Engineer: The target is a chromo domain-containing protein from Mesangiospermae: MLEFTVGDHVFLKVSPTKGVIRFGLRGKLNPRYIGPFEILERVNNVAYRVALPPSLAGVHNVFHVSMLRKYVQDPKHVIDYSPIQLRDDLSYEEQPIRILDRREKVLRKRTVQLVRVLWRHHAENEATWEPEEEIRSKYPQLFLDSVK

The starting minibinder is: SEEEMLKIFRRHVNHLFLGVRNGDPDFDEEEILKDLREISKSPEALELTMQAMRELREKFRKEIKNKEALENFEKIYDEFMAYAEEQLKKFAQ

Structure prediction before any mutation:
Amino acid sequence: MLEFTVGDHVFLKVSPTKGVIRFGLRGKLNPRYIGPFEILERVNNVAYRVALPPSLAGVHNVFHVSMLRKYVQDPKHVIDYSPIQLRDDLSYEEQPIRILDRREKVLRKRTVQLVRVLWRHHAENEATWEPEEEIRSKYPQLFLDSVK
Amino acid sequence: SEEEMLKIFRRHVNHLFLGVRNGDPDFDEEEILKDLREISKSPEALELTMQAMRELREKFRKEIKNKEALENFEKIYDEFMAYAEEQLKKFAQ
Repeated sequence: MLEFTVGDHVFLKVSPTKGVIRFGLRGKLNPRYIGPFEILERVNNVAYRVALPPSLAGVHNVFHVSMLRKYVQDPKHVIDYSPIQLRDDLSYEEQPIRILDRREKVLRKRTVQLVRVLWRHHAENEATWEPEEEIRSKYPQLFLDSVK
Repeated sequence: SEEEMLKIFRRHVNHLFLGVRNGDPDFDEEEILKDLREISKSPEALELTMQAMRELREKFRKEIKNKEALENFEKIYDEFMAYAEEQLKKFAQ
């Protein structure tokens, strides 16, 4: 069983979400971590109070041990929490960086345009196919038009 | 306090189901159940988890329009609650 001592430094598990409608068609973005933060007290057998910075004061500072890690194997999975809006449920909306590829999905009556989106904090092999219409509507800056 | 602990368990259970709520086809049902069991190792923790699960079920039934996503949640809910009932019997011994 994973246990921590007061004064230990831990990373907090956070979950990216995509800001577009994607039921049934989209790959999952894997968790990331923020920290390190100091363990202030053990609240009970499975929960610890963590010293969160002022920018995260809106998040309740007690966490179940399963959301905490003493180390993160891949340092690229530790992200800067300053620019993200961490929600009450420890999720945040991941931001796209650019379009890597395009394709069409042919349906009986329509052709659906898909774009392969590279997400901030994620590698190219984690990029996901998303409906172009949704991405263009929400993130128009990703579509660099050559002519005004 | 008991209210604070319920708030923590509610948040944790909601977090475990983010993929199911969002209709992500890559969610890992067995990992969710493993985590639910891991947070439910005492009678008090099990009851808090069960309460959080009941609250989440009501929320999902109101919010989720995708039938498949709701069915995926209901399956995990039923499996966990069956496990929970067996664990309550063991704690009573």

Analyst: All structures and binding outcomes here are computed predictions, with no measurements behind them.

Engineer: Binder E4, in helix 1, forms a salt bridge with target R49 and a hydrogen bond to target H60, while M5 grazes target V43 and N44. Does E4F/M5Y help or hurt?

Analyst: It is predicted to hurt badly, leaving no reliable bound arrangement. Phenylalanine cannot pair with arginine's charge, a plausible cause, though M5Y may contribute.

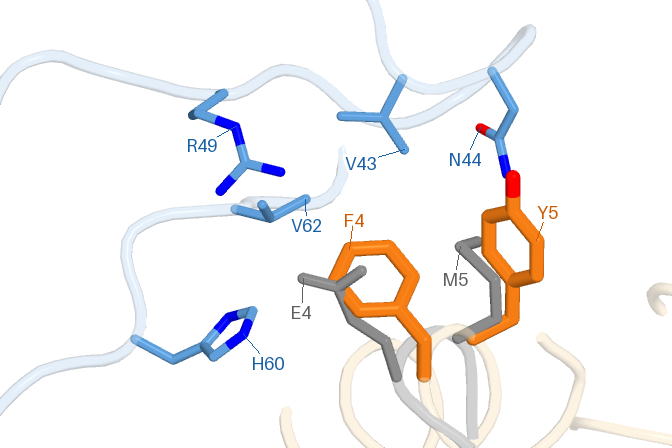
E4F/M5Y near target V43, N44, R49 and H60, with old side chains gray, new ones orange and target residues blue. In every panel, a dashed line is a polar contact in that particular model; the description keeps to bonds found in a majority of the models.

Engineer: Binder R11, in helix 1, hydrogen-bonds to the backbone of target H60 and V62 and lies against F63, D88 and D89. Binder loop residue D24 touches target K28. Is R11K/D24S beneficial?

Analyst: No, it is strongly detrimental in the prediction, and the binder's placement becomes uncertain. Lysine keeps the charge but probably cannot reproduce the hydrogen bonds of arginine's branched tip. D24S's share is unknown.

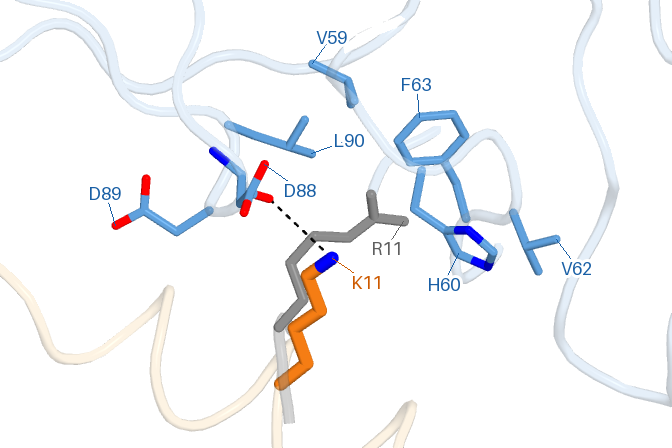
R11K among target H60, V62, F63, D88 and D89.

Engineer: Binder I39, in helix 2, rests against target H64. Would M5N/I39K, which also replaces the lightly engaged methionine, tighten or loosen the grip?

Analyst: Loosen it greatly, as modelled, and no convincing complex forms. A charge may be costly where a nonpolar side chain meets the histidine ring, though the substitutions cannot be separated.

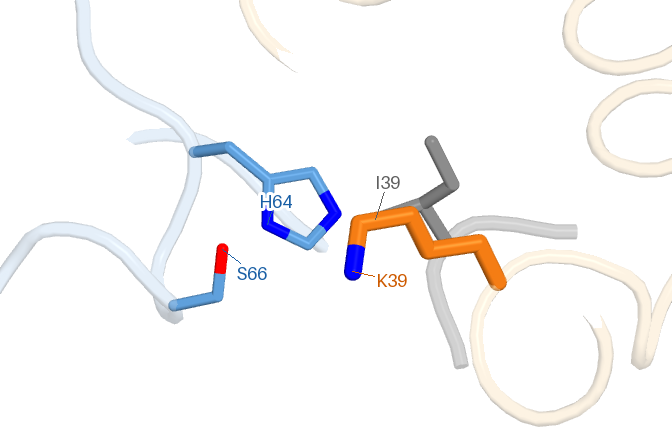
I39K beside target H64 and S66.

Engineer: Binder K7, in helix 1, leans on target H60, while binder loop residue N66 has no lasting contact. Does K7N/N66L improve complementarity?

Analyst: No, predicted binding worsens sharply, with no dependable pose. Asparagine may be too short to reach the histidine, or leucine may disturb the binder's loop.

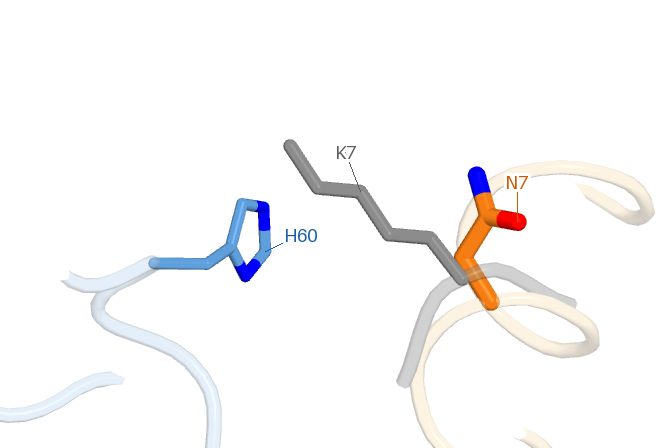
K7N beside target H60.

Engineer: Further along binder helix 1, L18 contacts target S91 and N22 brushes target T17. Does L18H/N22D help or hurt?

Analyst: It hurts predicted binding severely, and the binder finds no settled position. A polar ring may replace leucine's packing poorly, and the added negative charge could also matter.

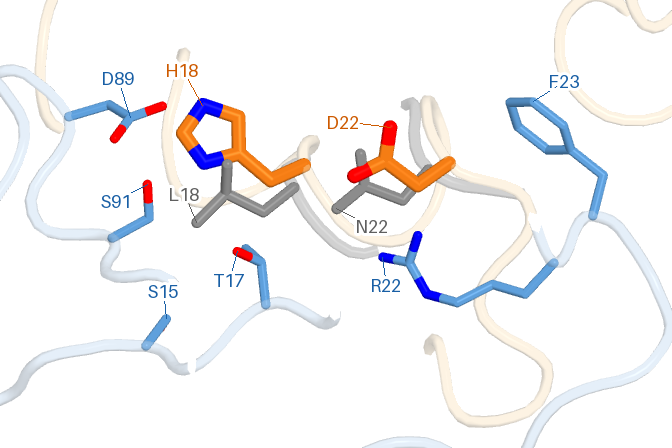
L18H/N22D, overlaid on the template's pose, near target T17, D89 and S91.

Engineer: M5Q/L18P alters the binder's contact with target S91 and its faint one with target V43 and N44. Can it be regarded as beneficial?

Analyst: No, it is computed to be highly detrimental, without a trustworthy pose. Proline lacks the backbone hydrogen a helix needs, so it may distort helix 1, although M5Q is not excluded.

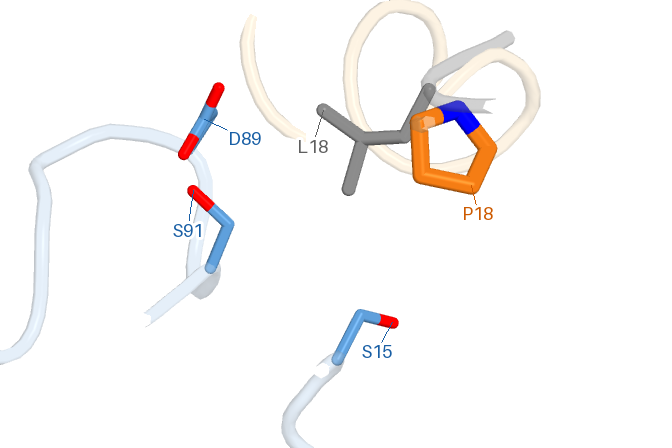
L18P, overlaid on the template's pose, near target S15, D89 and S91.

Engineer: Binder E4 pairs with target R49, and binder I39 meets target H64. Would E4H/I39Y tighten or loosen the grip?

Analyst: The expected grip is far looser, and the new contacts are uncertain. Histidine removes the negative charge, while tyrosine may be too bulky for isoleucine's place. Either could be responsible.

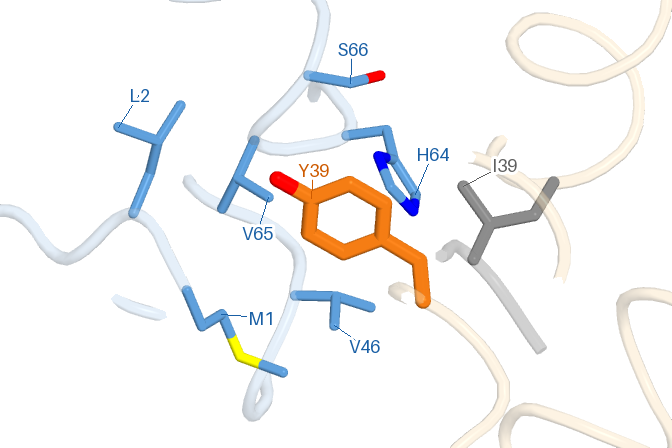
I39Y near target V46, H64, V65 and S66.

Engineer: Binder R11 holds the target backbone at H60 and V62, whereas binder N72, in helix 4, makes no stable contact. Does R11Q/N72E improve the fit?

Analyst: No, modelled binding is much worse, with no clear docking position. Glutamine is shorter and neutral, so it probably suits the site beside target D88 and D89 less well. An indirect effect of N72E remains possible.

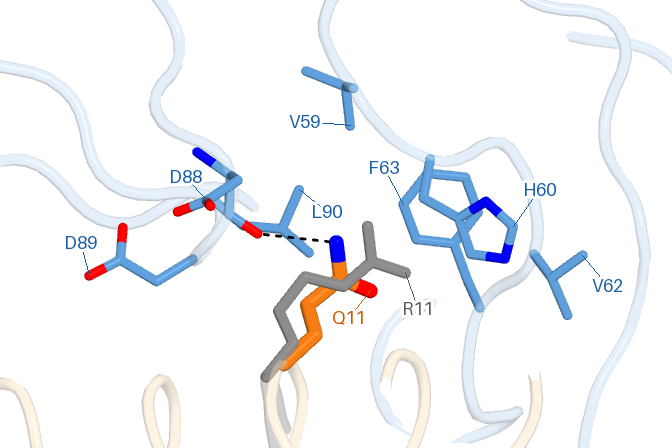
R11Q among target H60, V62, D88 and D89.

Engineer: L18Y/N22F puts aromatic rings at the binder positions facing target S91 and T17. Does that help or hurt?

Analyst: It hurts greatly in the prediction, which yields no credible complex. Two large rings may crowd this end of the helix against the target.

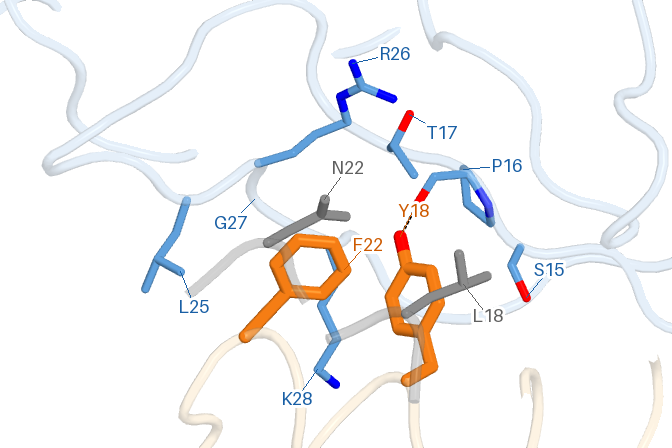
L18Y/N22F near target S15, P16, T17 and K28.

Engineer: Is R11F/N22E beneficial, given binder R11's bonds to the target backbone and binder N22's light touch on target T17?

Analyst: No, it is predicted to be very detrimental, and the pose is unresolved. Phenylalanine's side chain cannot donate hydrogen bonds, which likely matters, though N22E accompanies it.

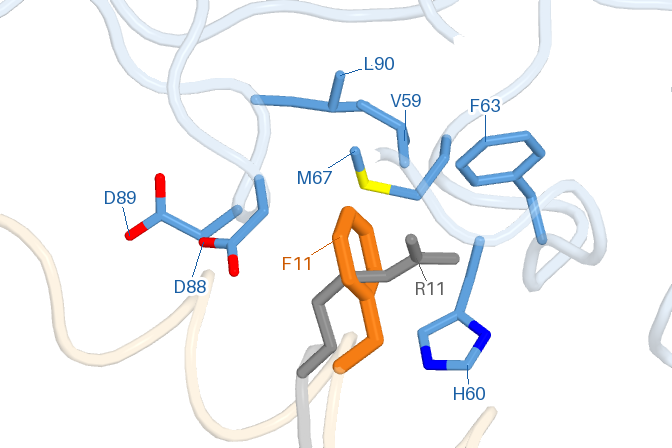
R11F among target H60, F63, M67, D88 and D89.

Engineer: Binder R21, in helix 1, only skims target D89, and binder I39 sits against target H64. Would R21E/I39R tighten or loosen the grip?

Analyst: Loosen it drastically, by the computation, with no reliable placement. Glutamate could repel the aspartate, and arginine may fit poorly against the histidine.

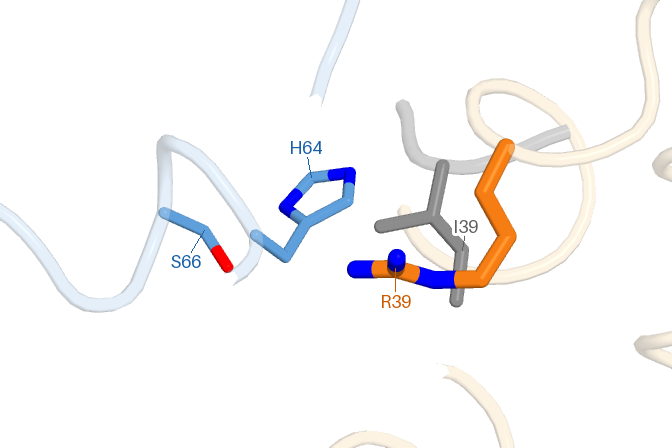
I39R beside target H64 and S66.

Engineer: Binder R11 reaches target H60 and V62, and binder D24 lies against target K28. Does R11V/D24E improve complementarity?

Analyst: No, predicted binding falls steeply, and no definite pose emerges. D24E preserves its charge, so suspicion falls mainly on valine, which has neither arginine's reach nor its hydrogen bond donors.

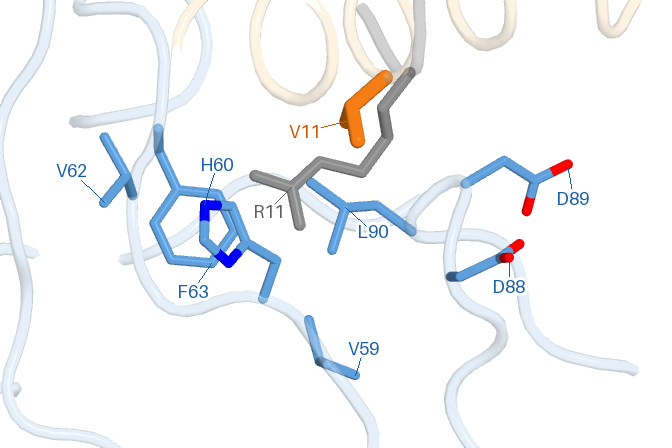
R11V among target H60, V62, F63 and D88.

Engineer: The template is still the starting design, where L18 touches target S91 and its helix neighbor G19 has no steady partner. Does L18V/G19R help or hurt?

Analyst: It helps predicted binding greatly, and this mutant becomes the template. Binder R19 hydrogen-bonds to the backbone of target P16 and L29, while V18 nestles against target T17 and S91. Binder D26 gains a salt bridge with target K18, and binder P25 loses contact with target R26. The arginine plausibly adds another anchor, and replacing glycine may steady the helix, but the smaller valine could share the credit.

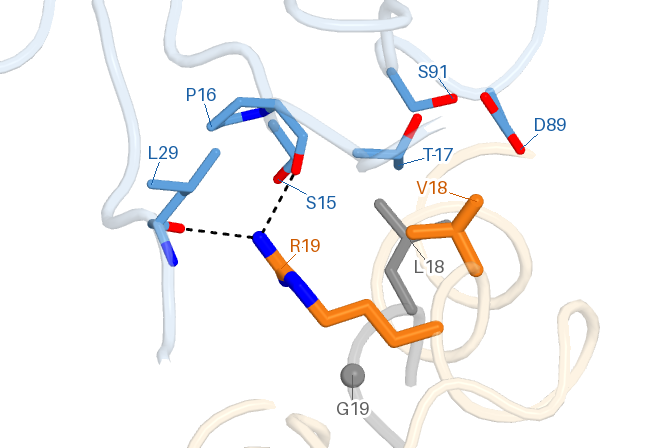
L18V/G19R near target P16, T17, L29 and S91.

Engineer: In this template, I8 in helix 1 contacts target V62. Binder loop residue D26 forms salt bridges with target K18 and R22, lies along target R26, G27 and K28, and hydrogen-bonds to G27's backbone. Is I8V/D26G beneficial?

Analyst: Yes, it is predicted to be beneficial, and both substitutions enter the template. Binder V8 touches target V62, F63 and H64, while G26 scarcely reaches target G27 and K28. Binder E4 gains contact with target V62 but loses its hydrogen bond to H60. Valine may let the helix seat more snugly, or glycine may relax the loop. The contacts do not explain why losing those salt bridges is tolerated.

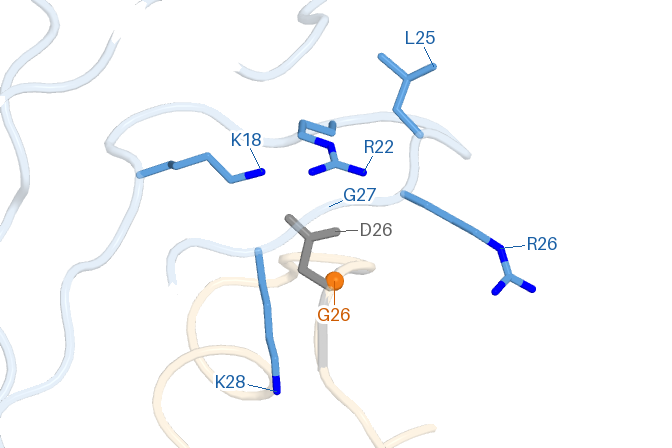
D26G near target K18, R22, G27 and K28.

Engineer: Binder R11 still bonds to the target backbone and touches target F63, D88, D89 and L90. Binder V18 now meets target D89 and S91. Would R11Q/V18L tighten or loosen the grip?

Analyst: Loosen it greatly, as modelled, so the template stays. Binder Q11 loses the backbone bonds and keeps only target F63 and L90, while L18 keeps only target S91. Binder F9 parts from target H64, and binder H15 loses target V14 and its hydrogen bond to the backbone of target D89. These scattered losses suggest that the helix shifts, through the missing arginine, the larger leucine or both.

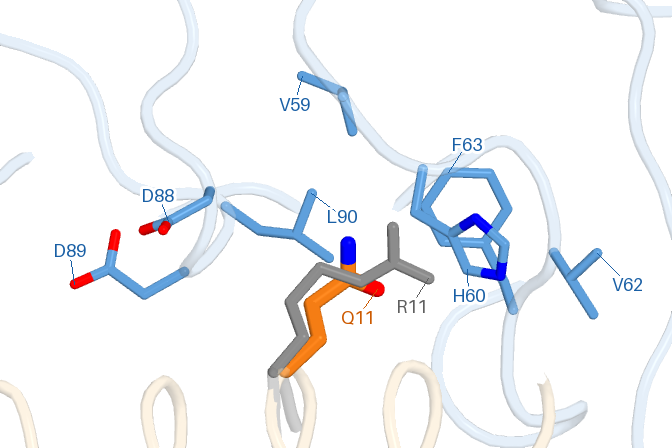
R11Q among target H60, V62, F63, D89 and L90.

Engineer: Binder R19 bonds to the backbone of target P16 and L29 and rests on K28, while binder R21 now forms a salt bridge with target D89. Does R19H/R21V improve complementarity?

Analyst: No, predicted binding is about unchanged, and the template is kept. Binder H19 retains target P16 and K28 but loses L29. Binder V21 has no lasting contact, and binder P25 gains one with target G24. Histidine seems to do enough of arginine's job, and the salt bridge looks dispensable, though opposing effects could cancel.

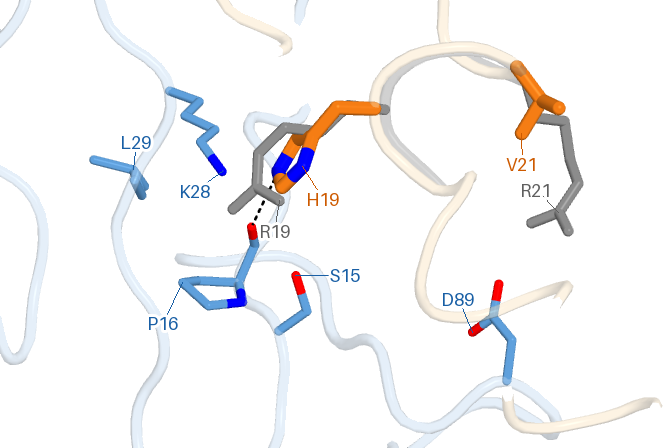
R19H/R21V near target P16, K28, L29 and D89.

Engineer: Which design ranks best overall?

Analyst: The one carrying I8V/L18V/G19R/D26G, which has a confidently modelled interface and is predicted to bind far better than the start: SEEEMLKVFRRHVNHLFVRVRNGDPGFDEEEILKDLREISKSPEALELTMQAMRELREKFRKEIKNKEALENFEKIYDEFMAYAEEQLKKFAQ

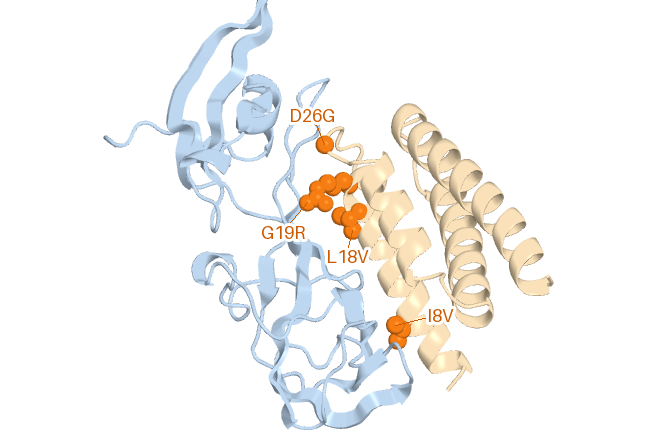
The whole final complex, with the target pale blue, the binder pale orange and side chains that differ from the start as orange spheres.

Engineer: What does this target want from a binder?

Analyst: The predictions favor a helix whose side chains hydrogen-bond to the target's backbone. That means arginine at binder position 11 for target H60 and V62, histidine at 15 for target D89 and also S15, and arginine or perhaps histidine at 19 for target P16. Compact valines at binder positions 8 and 18 and glycine at 26 accompany the gains, though none is tested alone. The favored design also keeps an acid at binder position 4 for target R49, and has binder K7 against target H60 and binder F9 and I39 against target H64.

With the caution that every substitution comes paired, the predictions argue against replacing binder R11, even with lysine, putting rings at binder positions 4 or 18, or placing long charged or aromatic side chains at 39. Backbone hydrogen bonds and close packing appear to matter more than the salt bridges from binder positions 21 and 26.